The target was a bacterial stress-response A/B barrel domain-containing protein.

Target sequence (residues cited without a prefix): MFLPPFRSFVSTMPRLAHQVFFTTKDRSDETINALLDDCQTYLNDHPGLVSFAVGRCEPEYDRPVNMDFDVVLHTVFEDRAAHDAYQTAPRHLEFIERQKPNWAEVRVFDSNLRD

Starting antibody Fv (heavy chain H:, light chain L:, each numbered sequentially): VH: QVQLVQSGAEVKKPGSSVKVSCKASGGTFDASKTSWVRQAPGQGLEYLGEVSNFSDKTNYNKKFKGRVTITADKSTSTAYMELSSLRSEDTAVYYCARREFRDFFFGFALDYWGQGTMVTVSS VL: DVVMTQSPLSLPVTLGQPASISCRSSQSLVFFNGNNLLNWFQQRPGQSPRRLIYKASTRDSGVPDRFSGSGSGTDFTLKISRVEAEDVGVYYCMQDLETPYTFGQGTKLEIK

Predicted complex (target, then binder):
């Protein structure tokens, strides 16, 4: 039995890493912990989210690392479409509404990941 | 293309209420806010308040002392503004405006405006 | 509330000549990352307002190059490099940093 050449639909869309570095206005533990908690509550568990981590700046390295941030959000989405849907999801917009008054600076890095 | 269509003109008596609807087509209603702005004849623009269509949270201009209620109905992509205890000085064109999510840094901006609804308050 | 003050309130201009409208806020409109939350709207006679400029200096989609915005902090300017007949109307600045959002009084632009 000879099977024809397999023509499968193969996704060519790379996974998208979405990394965000927040600096808060007052840089207090209370403000930073509130941001960490809201990231966990509002930004986790979105469709197509394959990796989620949130954390604080590591303060103790003596080498020249960038320490000009308070919180990092590290997410990986299965493709660009999943990330685009996340951007306009109601829970994501609620996060922005709750936390944006506390931000001094936000830096966003979006990367296409190699498989 | 986002379009906002408002309900028709109304003539009201002092002391009554008016409810103006604003139906959106196009875009993503849940990714936006609906703001209400009025313009009395020959006058400038005045912000009444807004609703976050995604959370139902509201923000009102305190000048109106609780006479304004703004709501959103996700199922019909329609926002409403109700103004109670009407006075003759409430005679104005009432506009809805849709604030679309721009990006993470700016949030929302007034992008699209309805055609306006004339509300006339007279005895 | 943030008070927005425009000048002039009436601006007669000869066709083809430049126009300039000033807007001053009672407090800084600088937001995080240095962006100024200042908008310019045009309202042609009988029409709804239309946004021209946001972030103080960014033209909205479809707005001609002759419109430009500048300024930061509390002082902002809308310029029209060469006024055309369709530019007749009232121009408003608006801050969207703090609720209630507030508009300037408006500048009526007319062709003289």
């Amino acid at each position: 039995m000879f099977l024809p050449p397999f023509r499968s639909f193969v996704s060519t869309m790379p996974r998208l890493a979405h990394q965000v570095f927040f600096t808060t206005k007052d840089r207090s533990d209370e403000t930073i912990n509130a941001l960490l908690d809201d990231c966990q509550t509002y930004l986790n568990d979105h469709p197509g989210l394959v990796s989620f981590a949130v954390g604080r700046c590591e303060p103790e390295y003596d080498r020249p690392v960038n320490m000009d941030f308070d919180v990092v959000l590290h997410t990986v989405f299965e493709d660009r479409a999943a990330h685009d849907a996340y951007q306009t999801a109601p829970r994501h917009l609620e996060f922005i509404e709750r936390q944006k008054p506390n931000w001094a600076e936000v830096r966003v890095f979006d990367s296409n990941l190699r498989d | 293309q986002v379009q906002l269509v408002q309900s028709g003109a109304e003539v009201k008596k002092p002391g009554s209420s008016v409810k103006v609807s604003c139906k959106a087509s196009g875009g993503t209603f849940d990714a936006s806010k609906t703001s209400w702005v009025r313009q009395a004849p020959g006058q400038g623009l005045e912000y009444l308040g807004e609703v976050s269509n995604f959370s139902d949270k509201t923000n009102y201009n305190k000048k109106f002392k609780g006479r304004v209620t703004i709501t959103a109905d996700k199922s019909t992509s329609t926002a409403y503004m109700e103004l109670s205890s009407l006075r003759s000085e409430d005679t104005a064109v009432y506009y809805c405006a849709r604030r679309e999510f721009r990006d993470f840094f700016f949030g929302f901006a007034l992008d699209y405006w309805g055609q306006g609804t004339m509300v006339t308050v007279s005895s | 509330d943030v008070v927005m003050t425009q000048s002039p309130l009436s601006l007669p201009v000869t066709l083809g000549q430049p126009a300039s409208i000033s807007c001053r806020s009672s407090q800084s409109l600088v937001f995080f990352n240095g962006n100024n939350l200042l908008n310019w709207f045009q309202q042609r006679p009988g029409q709804s307002p239309r946004r021209l400029i946001y972030k103080a200096s960014t033209r909205d989609s479809g707005v001609p190059d002759r419109f430009s915005g500048s300024g930061s902090g509390t002082d902002f300017t809308l310029k029209i490099s060469r006024v055309e007949a369709e530019d007749v109307g009232v121009y408003y600045c608006m801050q969207d940093l703090e609720t209630p959002y507030t508009f300037g009084q408006g500048t009526k632009l007319e062709i003289k």

All structures and rankings here came from computational prediction, and no affinity was measured.

The first mutant combined H:T34I in CDR-H1 with H:F104I in CDR-H3. H:T34 had no stable target contact, whereas H:F104 lay against F22, I96, W103, V106 and V108. The pair ranked higher than the starting design and became the baseline. H:I104 retained only I96 and W103, H:I34 stayed off the target, and neighboring H:F105 lost V106. The smaller side chain may have fitted this hydrophobic patch more easily, but the contacts did not explain the gain, and neither substitution was tested alone.

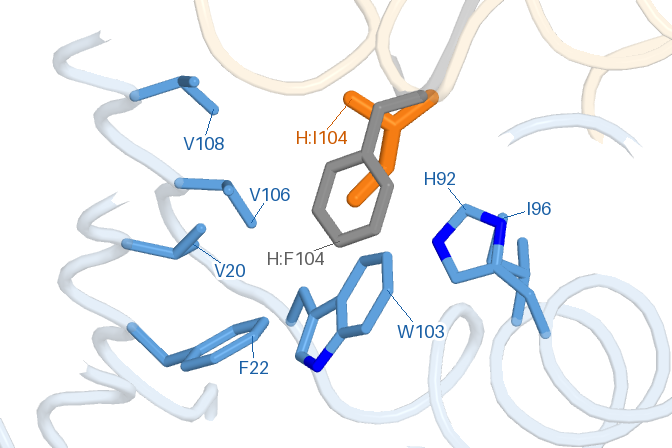
H:F104I is shown with V20, F22, H92, I96, W103, V106 and V108, with the old side chain gray, the new one orange and target residues blue. Each close-up shows one of several predicted models, with close polar atoms joined by dashes; the text follows the consensus of the predictions, so the two can differ.

In CDR-H2, H:S55G and H:K57I replaced a serine that touched E94 and hydrogen-bonded to E97, and a lysine that rested against E97. This mutant scored below the baseline. The pose shifted, H:I57 met P90, R91 and E94, and H:G55 made no lasting contact. H:S52 also lost its bond to E97 and H:F54 left L93 and E94, suggesting a poorer fit along the target helix.

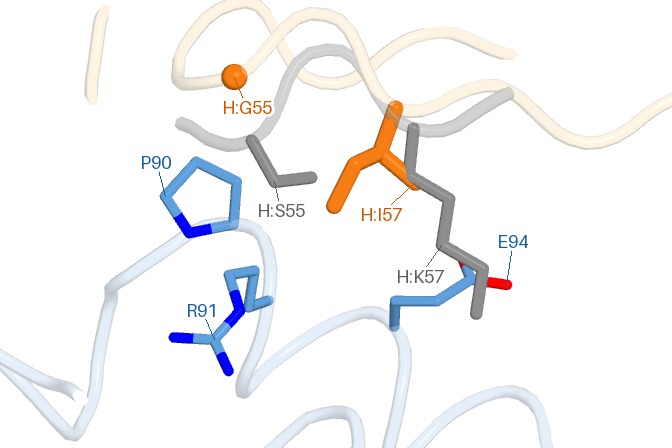
H:K57I and H:S55G are shown with P90, R91 and E94, with the old binder overlaid on the new pose.

H:F105R altered a CDR-H3 residue that contacted V108. It was computed to be strongly unfavorable. The arginine only grazed V106, and H:F108 lost L93. A charged group was probably ill suited to the valines of this target strand.

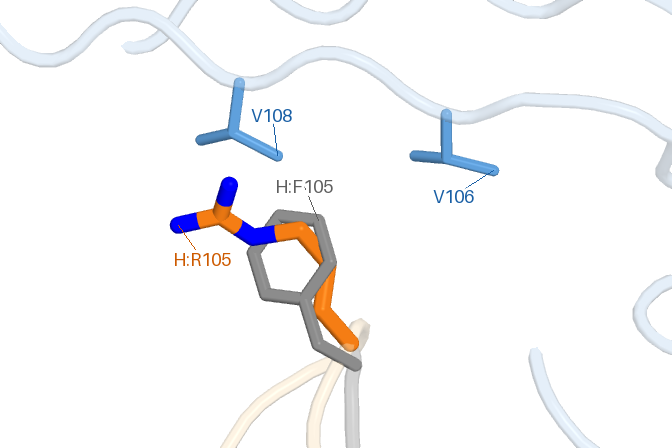
H:F105R is shown with V106 and V108.

H:K33N, H:S52N and H:F54M changed three partners of E97: a salt-bridging CDR-H1 lysine, a hydrogen-bonding serine, and a CDR-H2 ring that also covered P90, L93 and E94. The mutant ranked far lower. No reliable pose emerged, so disruption of the polar and hydrophobic contacts along the helix was only a plausible cause.

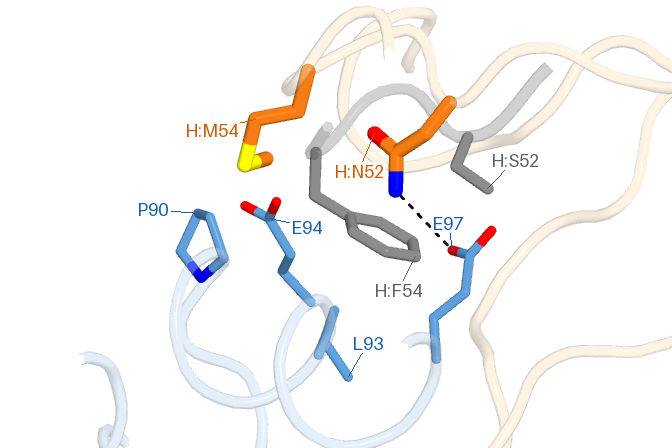
H:F54M and H:S52N are shown with P90, L93, E94 and E97.

H:F105L and H:F108W replaced CDR-H3 rings that touched V108 and L93, respectively. Together they scored above the baseline and were carried forward. H:L105 reached both V106 and V108, and H:W108 spanned L93 and I96. H:I104 gained F22 and H:A31 gained T88, although H:S55 and H:K57 loosened from the helix. Broader hydrophobic coverage likely outweighed those losses, with leucine, unlike arginine, matching the nonpolar strand surface.

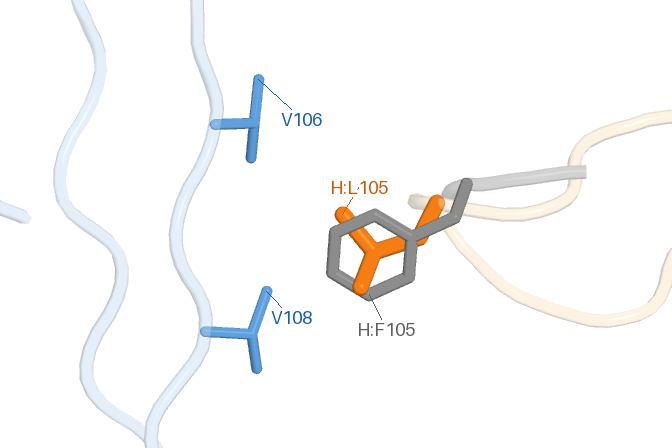
H:F105L is shown with V106 and V108.

The next mutant carried H:A31L, H:F54Y and H:F101D. H:A31 had touched T88, H:F54 had covered P90, L93, E94 and E97, and H:F101 in CDR-H3 had lain on L93 and I96. The combination scored far below the baseline and could not be placed with confidence. A carboxylate facing nonpolar L93 and I96 was a likely liability, though the two enlarged side chains could also have contributed.

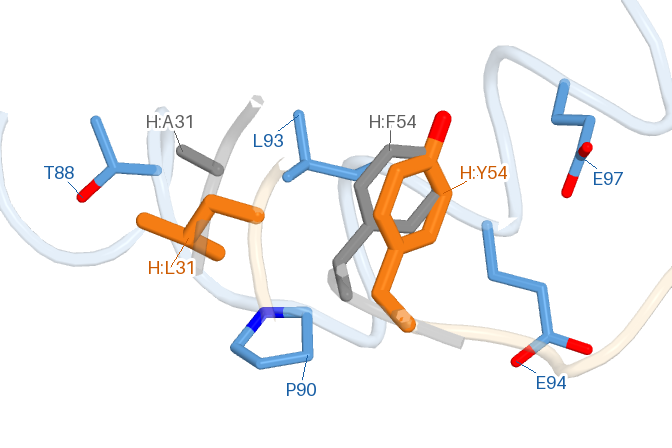
H:F54Y and H:A31L are shown with T88, P90, L93, E94 and E97.

H:I104V, H:W108Y and L:F32M were introduced together. H:I104 had contacted F22, I96 and W103; H:W108, L93 and I96; and L:F32 in CDR-L1, W103, A104 and V106. This set ranked much lower. H:V104 kept only I96, H:Y108 had no persistent contact, and L:M32 lost A104. The three smaller side chains apparently left the hydrophobic surface underfilled, despite restored CDR-H2 contacts with E94 and E97.

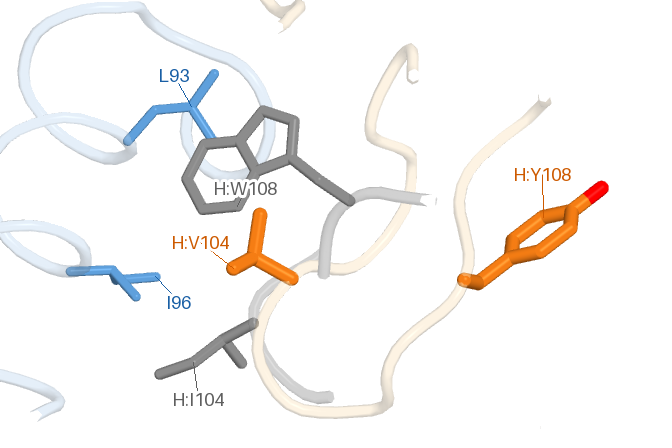
H:I104V and H:W108Y are shown with L93 and I96, with the old binder overlaid on the new pose.

H:S55T added a methyl group to a residue that now only brushed E94 and E97. The substitution was computed to be unfavorable. Threonine settled against E94, but H:S52 lost its bond to E97, H:I104 lost F22 and H:W108 lost I96. The branched side chain may have nudged the binder away from more useful contacts.

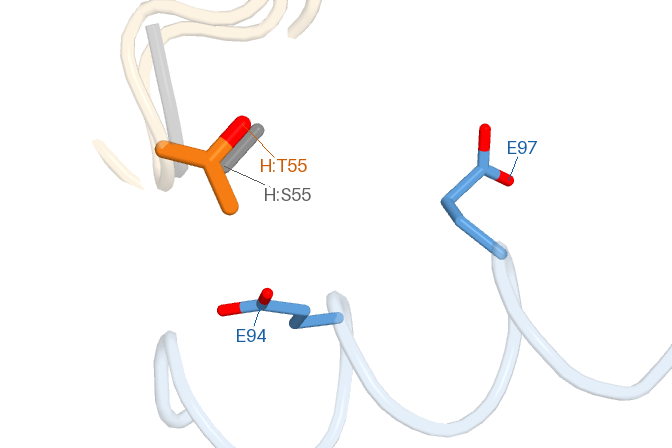
H:S55T is shown with E94 and E97.

H:F101P and H:W108F changed the two aromatic residues that shared L93 and I96. The result fell far below the baseline. H:P101 merely skimmed T88, H:F108 held no stable contact, and H:I104 lost F22. Uncovering the nonpolar face of the helix probably mattered, and proline may also have distorted CDR-H3.

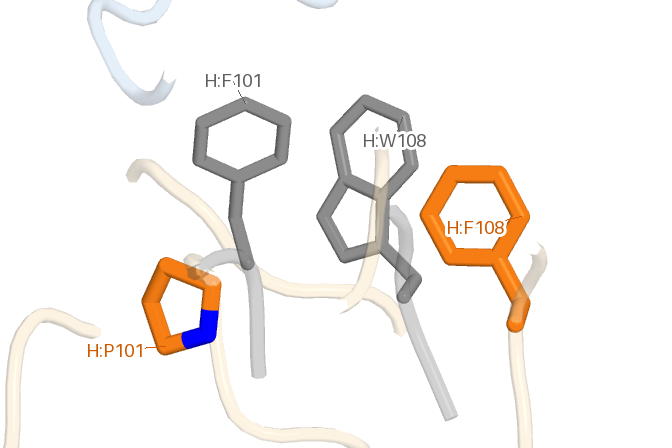
H:F101P and H:W108F are shown with the old binder overlaid on the new pose and no target residue near enough to draw.

H:F101Y added a hydroxyl to the ring lying on L93 and I96. It ranked about level with the baseline and was not adopted. Tyrosine preserved both contacts and hydrogen-bonded to Q87. The ring seemed to be the useful part, while the new bond may only have repaid the cost of removing water from the hydroxyl.

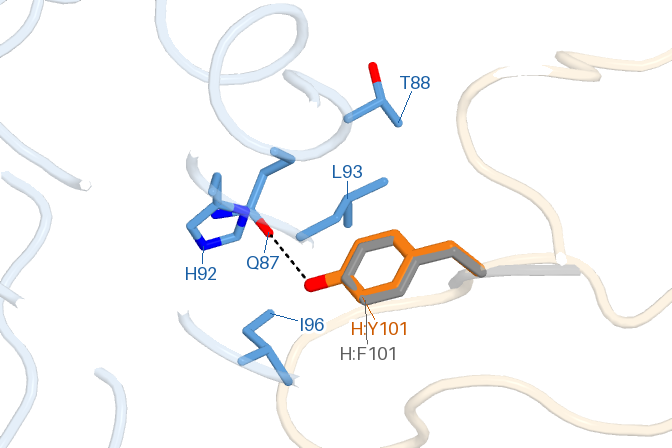
H:F101Y is shown with Q87, T88, H92, L93 and I96.

In CDR-L1, L:N33L replaced an asparagine that touched E105, shared a main-chain hydrogen bond with A104 and bonded to the V106 backbone. The mutant ranked lower. Leucine made neither bond and scarcely reached E105, and the salt bridge from H:K33 to E97 also disappeared. The exposed strand backbone appeared to need a polar partner, which leucine's side chain could not supply.

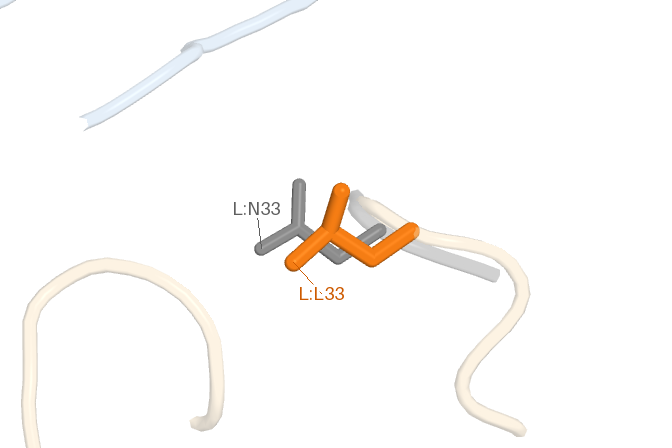
L:N33L is shown with the old binder overlaid on the new pose and no target residue near enough to draw.

H:D30E in CDR-H1 was combined with H:R99W and H:A109Q in CDR-H3. H:D30 had marginal contact with L93, and the other two had no regular target partner. The set was computed to be favorable and became the baseline. The new residues engaged the target no more than the old ones, but H:W108 exchanged its I96 contact for a hydrogen bond to E97, while H:S52 lost its own bond to E97. An indirect effect on loop shape was possible, although the contacts offered no clear explanation.

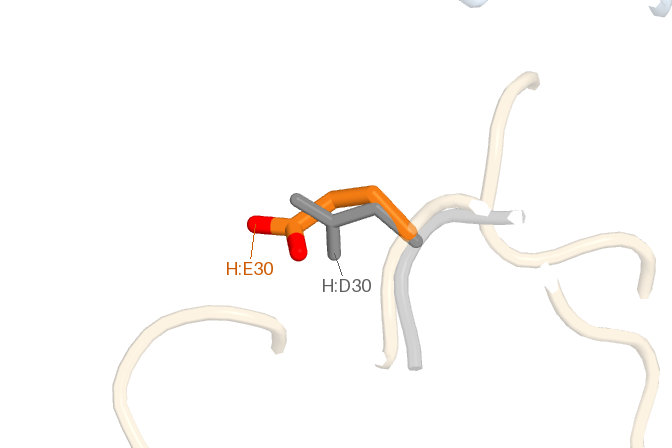
H:D30E is shown with no target residue near enough to draw.

H:F54D, H:F101M and H:W108Y changed three rings gathered around L93. H:F54 had also touched P90, E94 and E97, H:F101 had touched I96, and H:W108 had bonded to E97. This mutant scored far below the baseline. Its pose was too uncertain to assign contacts, but reduced aromatic surface and an aspartate near acidic E94 and E97 were plausible causes.

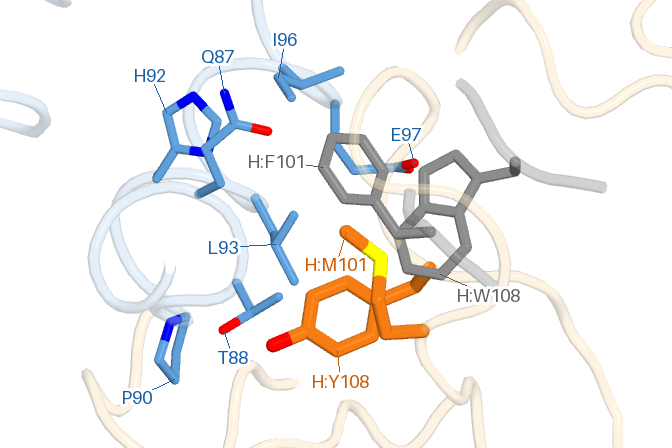
H:F101M and H:W108Y are shown with Q87, T88, P90, H92, L93, I96 and E97.

H:D103T, H:I104F and H:W108I all lay in CDR-H3. H:D103 had grazed Q87, H:I104 had contacted F22, I96, W103 and V106, and H:W108 had engaged L93 and E97. The combination was computed to be highly unfavorable. H:T103 still only grazed Q87. H:F104 sat differently from the starting phenylalanine, meeting V20, Q87, H92, I96 and V108, with a backbone bond to Q87. H:I108 fell out of steady contact and H:F101 lost I96, so the bulkier residue at H:104 may have rearranged the loop without making up for the missing tryptophan.

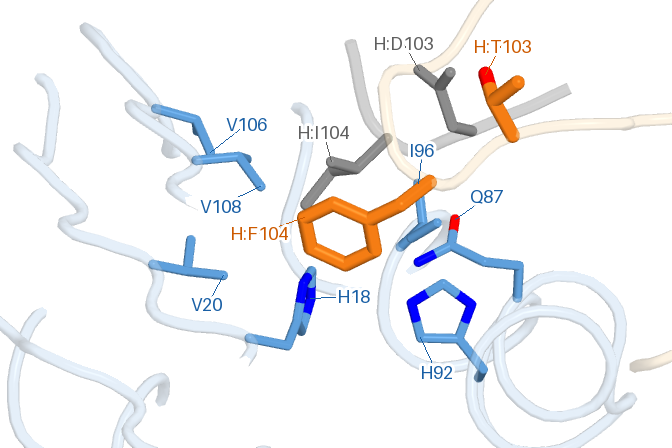
H:I104F and H:D103T are shown with H18, V20, Q87, H92, I96, V106 and V108.

H:F54V and L:N33V replaced the ring over P90, L93, E94 and E97 and the asparagine bonded to the A104 and V106 backbone. The pair ranked lower. H:V54 retained only L93, and L:V33 made just a backbone hydrogen bond to E105. Salt bridges from H:K33 to E97 and H:K57 to E94 were lost, although H:S52 and H:S55 regained bonds to E97. Valine was probably too small at the first site and too nonpolar at the second.

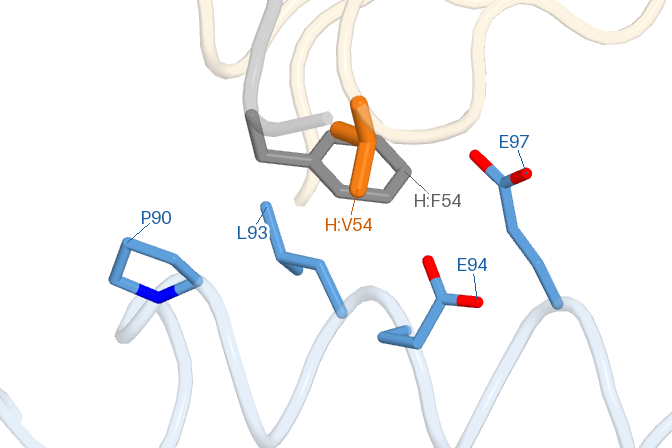
H:F54V is shown with P90, L93, E94 and E97.

H:K33R, H:F101I and H:L105Y altered, respectively, the lysine paired with E97, the ring on L93 and I96, and the leucine on V106 and V108. The mutant scored far below the baseline. H:R33 kept the salt bridge, and H:Y105 touched R107 and V108 while bonding to the V106 backbone. However, H:I101 lost I96, and the bonds from H:W108 to E97 and L:N33 to A104 disappeared. Reduced helix coverage or crowding at the strand could have been responsible.

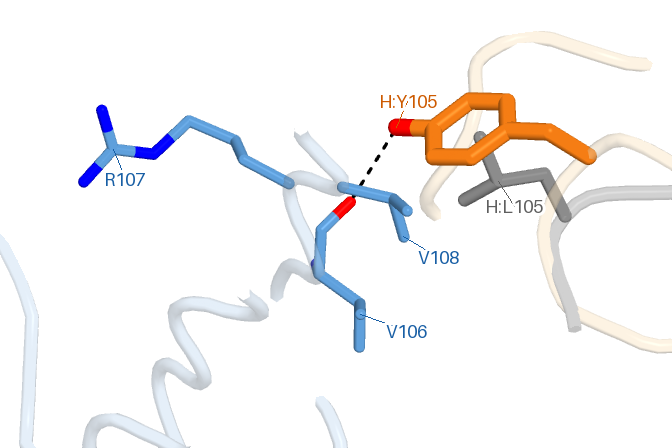
H:L105Y is shown with V106, R107 and V108.

L:F31E changed a CDR-L1 ring that rested against K100. It ranked higher and was retained. Glutamate kept that contact and added a salt bridge to K100. L:F32 also reached K100, H:D103 settled against Q87, and the H:I104 backbone bonded to Q87. H:K33 lost both its salt bridge to E97 and its proximity to the like-charged K100, and H:F54 lost E97. Better charge matching around K100 was the likely benefit.

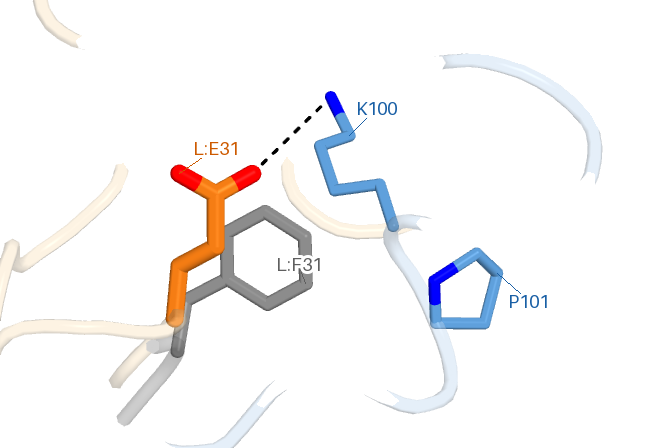
L:F31E is shown with K100 and P101.

This mutant was the best overall, ranking far higher than the start with a confidently predicted interface. It carried H:D30E, H:T34I, H:R99W, H:F104I, H:F105L, H:F108W, H:A109Q and L:F31E.

Final sequence: VH: QVQLVQSGAEVKKPGSSVKVSCKASGGTFEASKISWVRQAPGQGLEYLGEVSNFSDKTNYNKKFKGRVTITADKSTSTAYMELSSLRSEDTAVYYCARWEFRDILFGWQLDYWGQGTMVTVSS VL: DVVMTQSPLSLPVTLGQPASISCRSSQSLVEFNGNNLLNWFQQRPGQSPRRLIYKASTRDSGVPDRFSGSGSGTDFTLKISRVEAEDVGVYYCMQDLETPYTFGQGTKLEIK

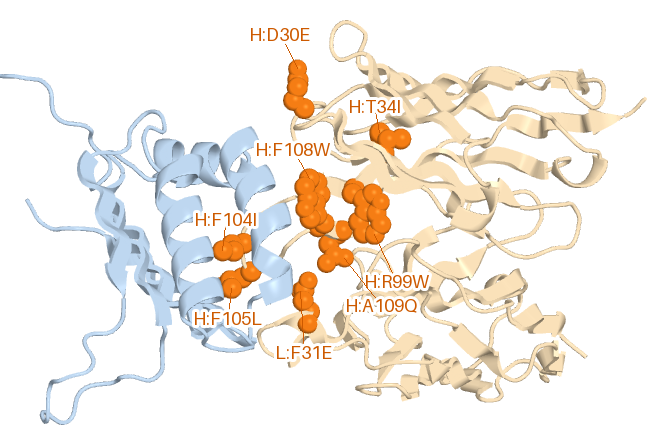
The final complex is shown with the target pale blue, the binder pale orange and side chains differing from the start as orange spheres.

Overall, the predictions favored a hydrophobic center with specific polar contacts at its edge. The helix face around P90, L93 and I96 was best covered by aromatic residues: phenylalanine at H:54, phenylalanine or tyrosine at H:101, and tryptophan at H:108. Medium-sized aliphatic side chains suited the adjoining patch, with isoleucine at H:104 against F22, I96 and W103, and leucine at H:105 against V106 and V108. At the edge, the preferred design placed glutamate at L:31 opposite K100, phenylalanine at L:32 against W103, asparagine at L:33 along the A104 and V106 backbone, and lysine at H:57 opposite E97.

The predictions disfavored arginine at H:105, threonine at H:55 and an aliphatic residue at L:33. Acidic or smaller residues at H:54 and H:101, and smaller ones at H:108, also accompanied lower rankings, though only in combined substitutions. An added hydrogen bond or contact was not enough in itself, particularly when existing packing was lost.